The target in these notes is a STAS/SEC14 domain-containing protein from Hyphomicrobiales, and the chain used may be only one domain of it. STAS domains take their name from sulfate transporters and anti-sigma factor antagonists. The binder is a minibinder of 92 residues, changed in rounds, with each round's mutations made on the best design so far, the parent sequence. Every structure and every outcome below was computed from modelled complexes; nothing was measured.

Target sequence: MIQILSAPDNVAAFHVAGTVTASDYDQMIPAIEEKLSDHEDIGILADLTGFEDMTGDALRRDLEYGLSKLGEFHRFKRAAVISDKQWIKAATEMTGKLFPQVEARVFHENEKSKAMEWVSAVH

Starting binder: SNYNATSLYGAALKIFFQMALAIFLKKGDPELVNTAIEIVEEVEEEVEEKIEEDPEKREELEQILEELRAIKAMLEEFKRQIEEAKAEAEQQ

Predicted starting complex, target first:
């Protein structure tokens, strides 16, 4: 399940809980696209404190959407991830080594306000 | 400026890729990794076609191809590690 969170106009924010399905992307993608239609640059905040699993169809939707943004290179300034789980921190560390030019940070589950403040401070 | 574009798009791809990669680390299922590799290969083909169609974006698209190849190499290595861990467990 993905829930859209209240956020500043220049941030797309989500809470992820349990198993993510392909239908969860039907809610998340329009929310991101709405922010992009209103702002040249946005931040992304992912609260993964409840994240446990993804279906195979969800994995396909996730990668297809992420990769579909290849033609819109200038639009995503910062990425904030909220989690205390080691397997999520390990994944973030691995991707950070591959894309060191990307500003992404992991915040503890008690740092949600700090994460939102940081991700919204693009410019 | 203009050089930050790939970095910013990389951030969006990074979060979605982080979610997928985190599941691979948690579940250790090589079939899920194969699915991800297939999707990356499909996108590689699309980007190669775009380079032929839009030479003005070649430099940007080649950088994206390099990133896709790095992702694929990491997925292949990760799949190998999962298979080795399963073989060691079965040996026991």
């Amino acid at each position: 399940m993905i829930q859209i969170l209240s956020a500043p106009d220049n941030v797309a924010a989500f809470h992820v809980a349990g198993t993510v399905t392909a239908s969860d992307y039907d809610q998340m993608i329009p929310a991101i696209e709405e922010k992009l239609s209103d702002h040249e640059d946005i931040g992304i905040l992912a609260d993964l404190t409840g994240f446990e699993d993804m279906t195979g169809d969800a994995l396909r939707r996730d990668l297809e959407y992420g990769l579909s943004k290849l033609g819109e290179f200038h639009r995503f300034k910062r990425a904030a991830v909220i989690s205390d789980k080691q397997w999520i921190k390990a994944a973030t560390e691995m991707t950070g080594k591959l894309f060191p030019q990307v500003e992404a940070r992991v915040f503890h589950e008690n740092e949600k306000s700090k994460a939102m403040e940081w991700v919204s401070a693009v410019h | 400026s203009n050089y930050n574009a790939t970095s910013l798009y990389g951030a969006a791809l990074k979060i979605f890729f982080q979610m997928a990669l985190a599941i691979f680390l948690k579940k250790g299922d090589p079939e899920l990794v194969n699915t991800a590799i297939e999707i990356v290969e499909e996108v590689e083909e699309e980007v190669e076609e775009k380079i032929e169609e839009d030479p003005e974006k070649r430099e940007e698209l080649e950088q994206i191809l390099e990133e896709l190849r790095a992702i694929k190499a990491m997925l292949e290595e990760f799949k190998r590690q999962i298979e080795e861990a399963k073989a060691e467990a079965e040996q026991q």

The target's site drew on helices, strands and loops. Its helices offered Tyr25, Met28, Ile32, Leu63, Tyr65, Ala91 and Met94, its strands Ile44 and Ala79, and its loops Phe99 and Val102. Most of this surface was hydrophobic, with charged residues such as Arg60, Asp62, Glu64 and Lys69 among the greasy ones. The starting binder had no trustworthy placement on it, so its own contacts could not be read.

Round 1 joined p.Ile15Val + p.Val43Ile, in the binder's first and second helices, and predicted binding was essentially unchanged. In the new model Val15 touched the target's Ile44 and Ile43 touched its Leu67. Both swaps exchanged one branched aliphatic side chain for another, which may be why so little changed. The parent sequence stayed as it was.

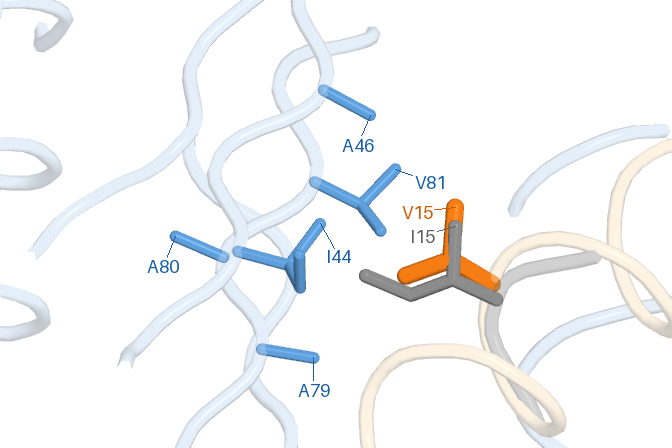
In this close-up of p.Ile15Val, the old side chain is gray, the new one orange, and target residues including Ile44, Ala46 and Val81 are blue. Throughout, dashed lines are the polar contacts of just the one model drawn; the text follows the consensus of the predictions, so the two can differ.

Round 2 tested p.Ile71Met in the third helix, and the predicted effect was neutral. Neither the old nor the new side chain had a reliable position, so the contacts gave no explanation. The mutation was not carried forward.

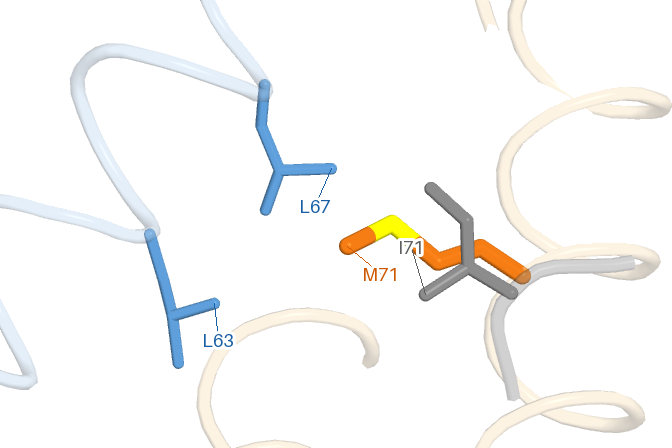
The close-up shows p.Ile71Met near the target's Leu63 and Leu67, with the old binder laid onto the new pose.

Round 3 took p.Val43Ile by itself, and the modelled interaction was neither stronger nor weaker to any useful degree. The extra carbon on the second helix came with no dependable contact, and the parent sequence was kept.

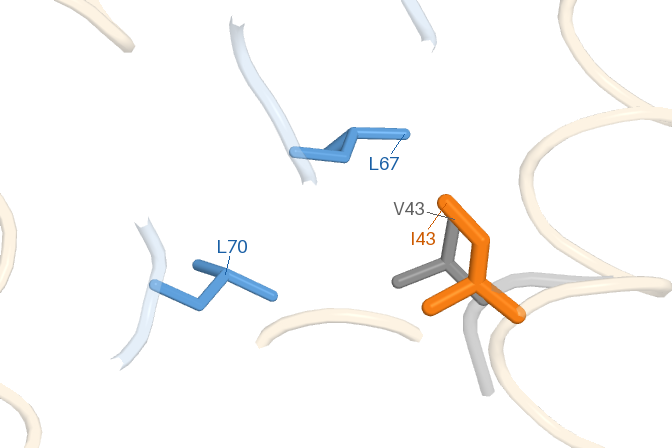
Here p.Val43Ile is drawn with the target's Leu67 and Leu70.

Round 4 placed a larger aromatic in the loop before the first helix, p.Tyr9Trp, and it scored level with the parent sequence. Trp9 did reach the target's Phe99, but with no trusted pose for the parent there was nothing to compare it with. Tyr9 remained.

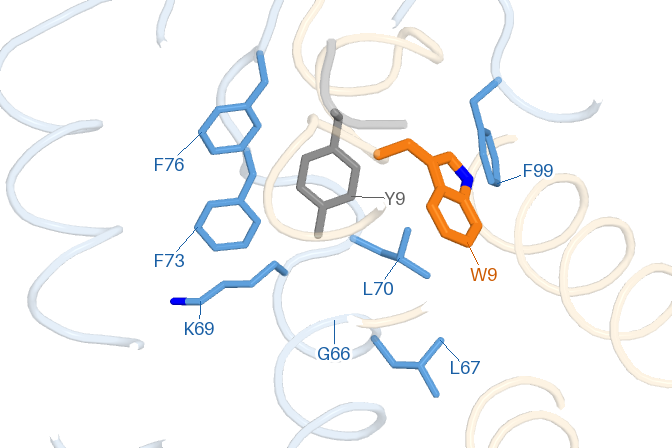
p.Tyr9Trp is seen beside target residues that include Lys69, Phe73 and Phe99.

Round 5 changed two neighbours in the first helix, p.Ala12Val + p.Leu13Ala, and brought a large predicted gain. The complex now had a readable pose: Val12 lay against the target's Ile44, Tyr65, Lys69 and Phe76, while Ala13 touched Phe99. One inference is that a bulkier residue at 12 and a smaller one at 13 suited the surface better, though the pair was never separated. Both mutations entered the parent sequence.

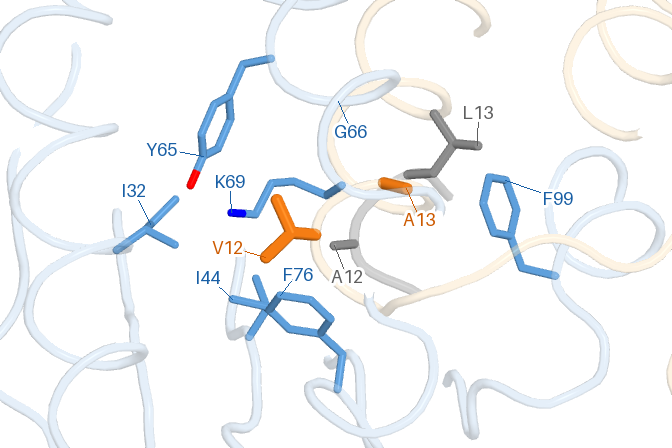
The close-up shows p.Ala12Val + p.Leu13Ala with the target's Ile44, Tyr65, Lys69 and Phe99 among the residues drawn.

Round 6 combined p.Ala11Glu + p.Phe16Tyr in the same helix, and was predicted to impair binding severely. Ala11 had rested on the target's Ile44 and Phe76, and Phe16 on Tyr25, Met28, Ile32, Asp62, Tyr65 and Gly66. The new model had no reliable pose. A charge at 11 and a hydroxyl at 16 both add polarity to a largely greasy region, a likely reason, but the two cannot be told apart. Neither was kept.

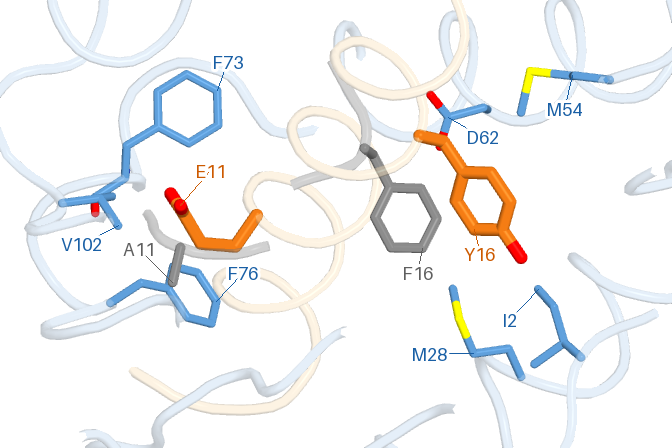
p.Ala11Glu + p.Phe16Tyr are shown with the target's Met28, Asp62, Phe76 and Val102 among the neighbours.

Round 7 returned to position 16 with a single mutation, p.Phe16Val, and the predicted loss was again large. Val16 met only the target's Asp62 and Leu63, and the whole pose shifted. Val12 lost Tyr65 and Lys69, and the Lys14 hydrogen bond to Thr95 disappeared. The smaller side chain probably could not cover the area that the phenyl ring had filled. Phe16 stayed.

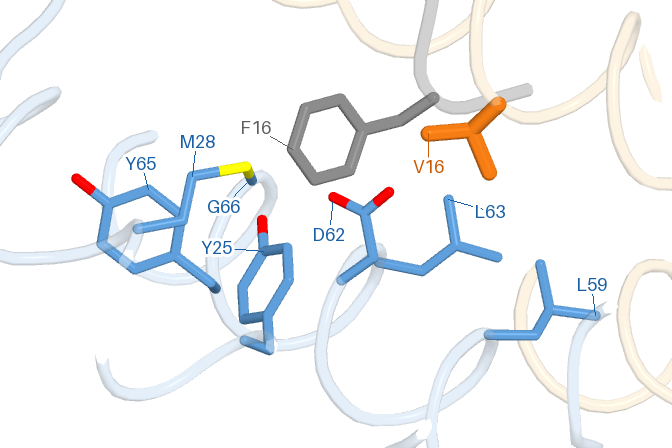
p.Phe16Val is drawn against target residues including Tyr25, Met28, Asp62 and Tyr65.

Round 8 paired p.Leu25Pro, late in the first helix, with p.Glu42Asp in the second, and the result scored below the parent sequence. Leu25 had touched the target's Ala90, Ala91 and Met94, and Glu42 had formed a salt bridge with Arg60, despite lying near the like-charged Glu64. Neither replacement held a steady contact. Proline tends to disrupt helices, a plausible contributor, but the shorter acid may have mattered too. The parent sequence was retained.

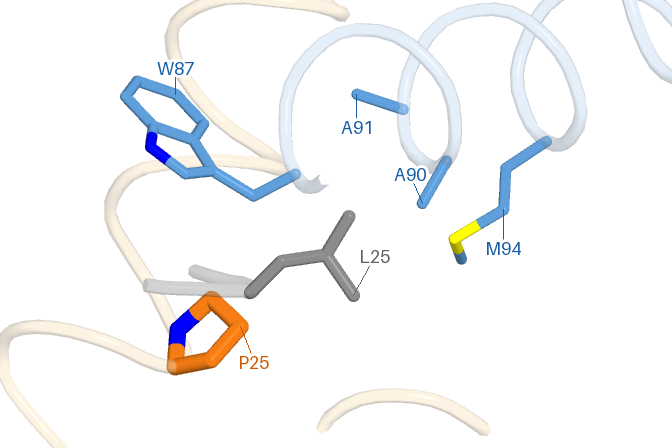
The close-up shows p.Leu25Pro and the target's Trp87, Ala90, Ala91 and Met94.

Round 9 joined p.Val12Leu + p.Ala20Ser, both in the first helix, and the modelled interaction became much weaker. Leu12 kept the target's Tyr65 and gained Ile32, but lost Ile44, Lys69 and Phe76. Ser20 exchanged a contact with Leu63 for a hydrogen bond to Asp62. Perhaps the longer side chain at 12 fitted less well; the pairing leaves that open. Both mutations were dropped.

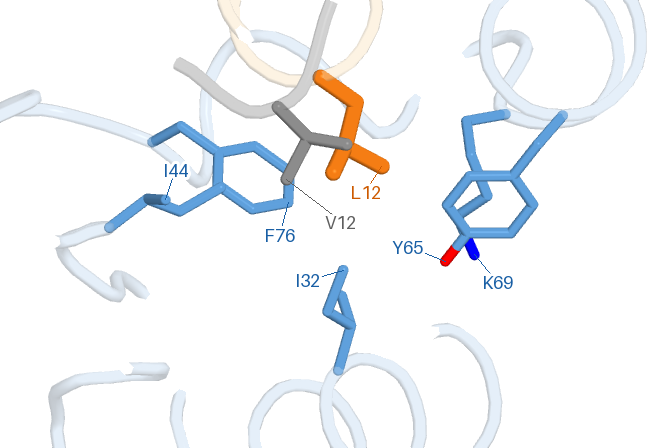
p.Val12Leu is shown with the target's Ile32, Ile44, Tyr65, Lys69 and Phe76.

Round 10 made one change, p.Ala11Val, and it was predicted to improve binding. Ala11 had touched the target's Ile44 and Phe76; Val11 kept both and added Ala79 and Val102. The likely reason is simply more hydrophobic surface, enough to outweigh a few contacts lost elsewhere along the helix. Val11 joined the parent sequence.

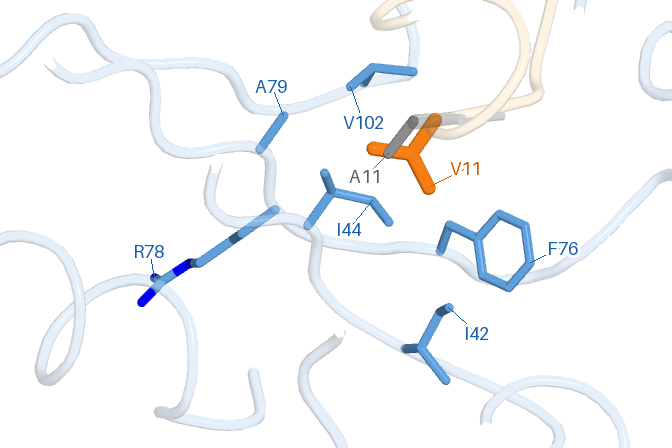
p.Ala11Val appears beside the target's Ile44, Phe76, Ala79 and Val102, among others.

Round 11 tried p.Val11Asn + p.Phe16Ile, and the predicted effect was strongly negative. Asn11 gave up the target's Ala79 and Val102, while Ile16 kept Tyr25, Met28, Asp62 and Tyr65 but lost Ile32 and Gly66. A polar amide at 11 and a missing ring at 16 would both be expected to weaken hydrophobic contact, in shares that cannot be divided. The parent sequence did not change.

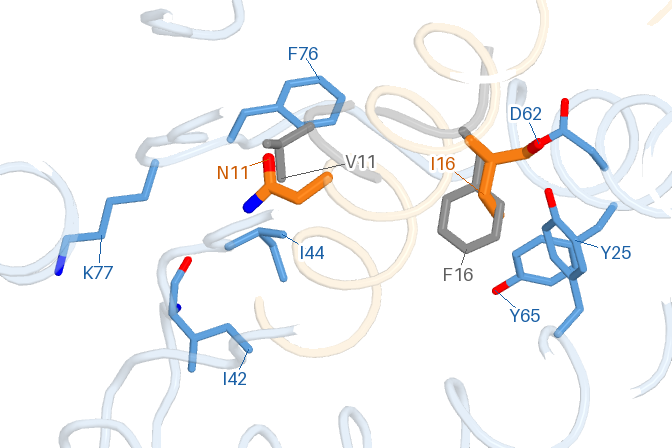
p.Val11Asn + p.Phe16Ile are drawn with target residues including Tyr25, Ile44, Tyr65 and Phe76.

Round 12 combined p.Lys14Ala in the first helix with p.Met74Gln in the third, and a large predicted loss followed. The Lys14 side chain had hydrogen-bonded to the target's Thr95 and to the backbone of Thr92, and had lain along Thr95, Phe99, Val102 and Ala104. Ala14 kept only Phe99. Residue 74 touched Leu98 before and after, so the lost hydrogen bonds at 14 are the likelier cause, though not a proven one. Lys14 and Met74 were retained.

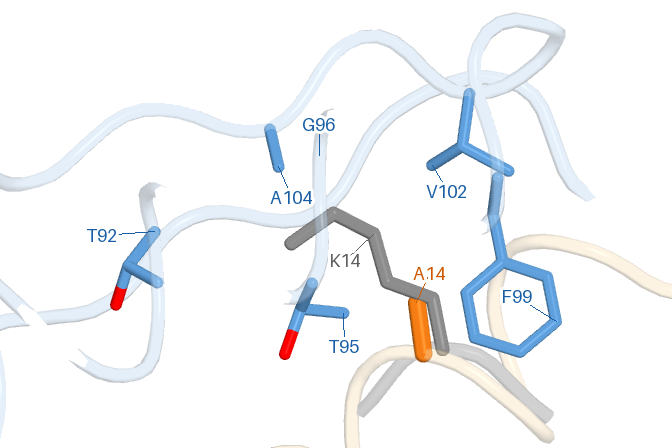
The close-up shows p.Lys14Ala with the target's Thr92, Thr95, Phe99 and Val102 among the residues drawn.

Round 13 added a single hydroxyl group, p.Phe17Tyr, and scored far below the parent sequence. Phe17 had touched the target's Leu63, Thr95 and Leu98; Tyr17 kept Leu63, turned to Leu67 and lost the other two. The added polarity probably sat poorly among leucines. Phe17 stayed.

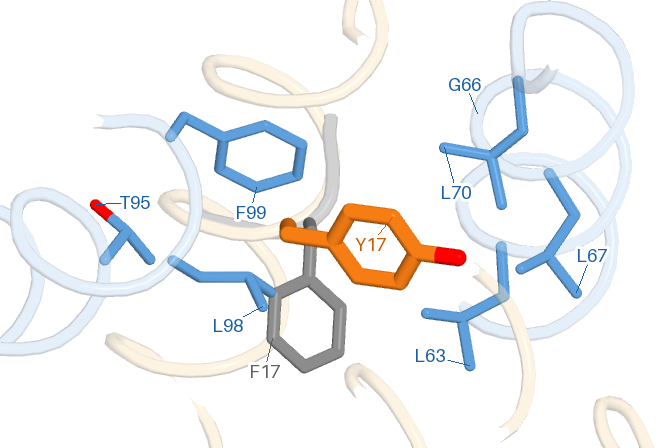
p.Phe17Tyr is shown near the target's Leu63, Leu67, Thr95 and Leu98, among others.

Round 14 joined p.Phe24Tyr + p.Lys26Arg, near the end of the first helix, and binding was predicted to be impaired. Phe24 had rested on the target's Leu59, a contact Tyr24 did not hold. Arg26 kept its side chain's hydrogen bond to the backbone of Glu52 and its contact with Trp87. The pose also shifted, so the weaker result cannot be pinned on either residue. Neither mutation was adopted.

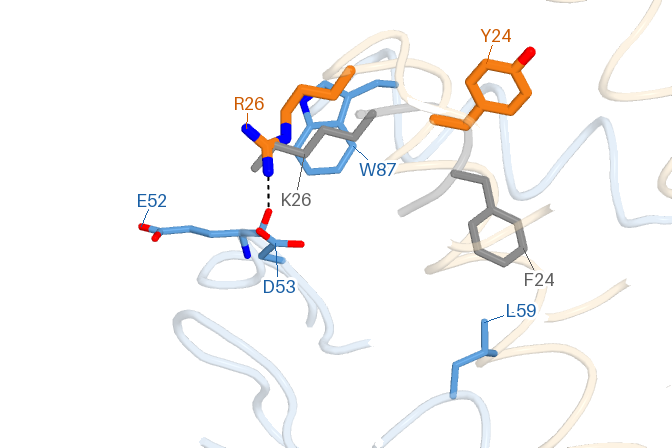
p.Phe24Tyr + p.Lys26Arg are drawn with the target's Glu52, Asp53, Leu59 and Trp87.

Round 15 trimmed one side chain, p.Ile15Ala, and the predicted loss was large. Ile15 had touched the target's Ile44 and Ala79, and Ala15 reached only Ile44. Less hydrophobic surface is the simplest explanation, although the side chain of Lys14 also lost its hydrogen bond to the backbone of Thr92. Ile15 remained.

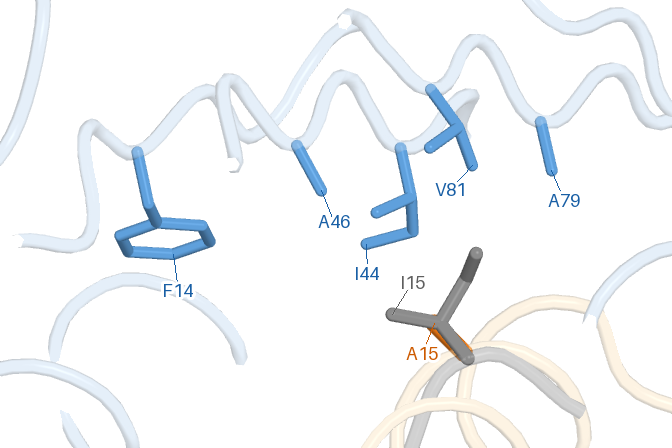
p.Ile15Ala is seen beside target residues including Ile44, Ala46, Ala79 and Val81.

Round 16 paired p.Tyr9Lys + p.Gly10Ala where the loop meets the first helix, and the modelled interaction grew far weaker. Tyr9 had touched the target's Phe73 and Gln101; Lys9 came only marginally near Lys69, which carries the same charge. Ala10 made a contact with Phe73 that Gly10 had lacked. Losing the aromatic ring may have hurt, but the mutations were tested together. The parent sequence held.

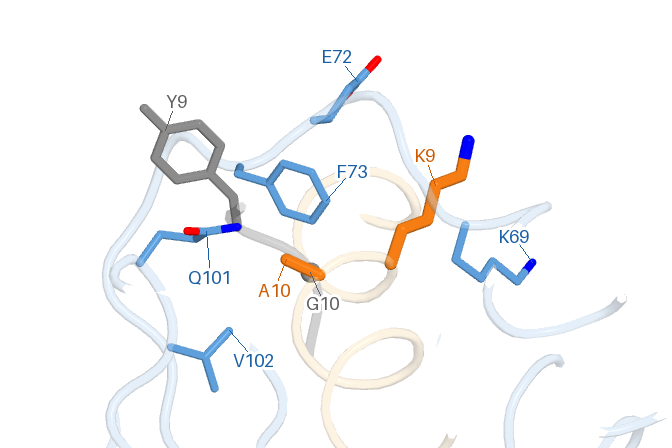
The close-up shows p.Tyr9Lys + p.Gly10Ala near the target's Lys69, Phe73 and Gln101, with the old binder laid onto the new pose.

Round 17 combined p.Leu8His in the opening loop with p.Glu67Gln in the third helix, and the predicted effect was positive. Leu8 had touched the target's Leu98 and Phe99 and shared a backbone hydrogen bond with Leu98; His8 gave these up and met His74 instead. Gln67 lay against Leu70 and Phe73, where Glu67 had come only loosely near Leu70 and Gly71. Removing a charge beside hydrophobic residues may have helped, but the two contributions were not separated. Both mutations joined the parent sequence.

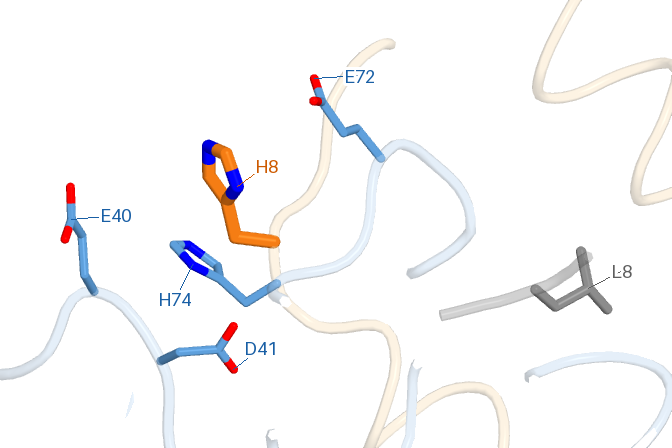
p.Leu8His is shown with the target's Glu40, Asp41, Glu72 and His74, and the old binder is laid onto the new pose.

Round 18 tested p.Gln67Ile alone, and it scored below the parent sequence. Ile67 touched the same two target residues as Gln67, Leu70 and Phe73, so the contacts do not explain the predicted loss. Gln67 was kept.

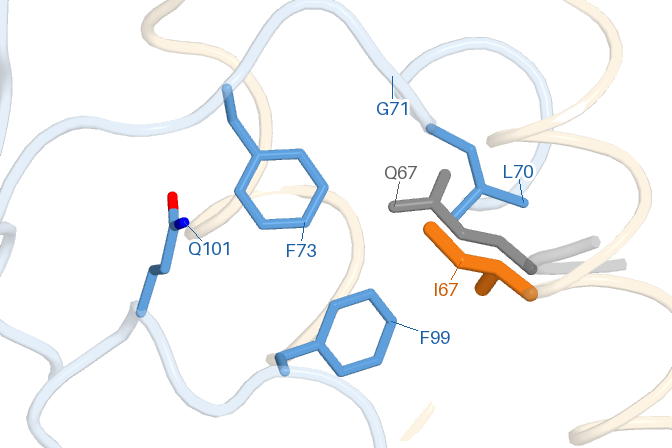
p.Gln67Ile is drawn with target residues including Leu70, Phe73 and Phe99.

The best design overall was therefore the parent sequence set in round 17. It carried p.Leu8His, p.Ala11Val, p.Ala12Val, p.Leu13Ala and p.Glu67Gln, and was predicted to bind far better than the starting binder, with a confident modelled interface.

Final binder: SNYNATSHYGVVAKIFFQMALAIFLKKGDPELVNTAIEIVEEVEEEVEEKIEEDPEKREELEQILEQLRAIKAMLEEFKRQIEEAKAEAEQQ

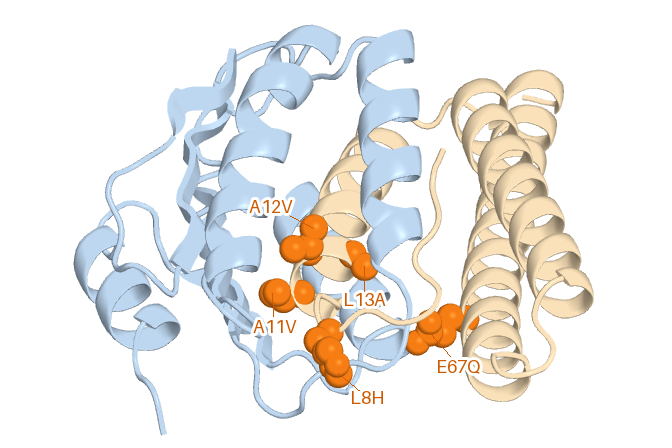
The whole final complex has the target in pale blue and the binder in pale orange, with side chains that differ from the start as orange spheres.

What did this target want from a binder? The predictions favored a first helix that laid a nearly continuous hydrophobic face on the site. Position 16 called for phenylalanine: valine alone scored far lower, and tyrosine and isoleucine did so in pairs. Position 17 also favored phenylalanine over tyrosine. At 11, valine beat alanine in a clean test, while glutamate and asparagine appeared only in losing pairs. At 15, a branched aliphatic residue was favored over alanine. Valine at 12 and alanine at 13 arrived together, so their credit is shared, and leucine at 12 lost only alongside another mutation.

Polar groups were favored where they had a partner. Lys14 could hydrogen-bond around the target's Thr92 and Thr95, and Glu42 could pair with Arg60, though both were tested only in company. Glutamine at 67 was favored over isoleucine, for reasons the contacts do not show. The backbone hydrogen bond at position 8 was lost in several weaker variants but also in the best design, so it does not look essential.

The predictions advise against shaving down the large side chains at 15 and 16 or adding a hydroxyl at 17. With less certainty, they also caution against polar residues at 11, proline at 25 and lysine at 9, near the target's own Lys69.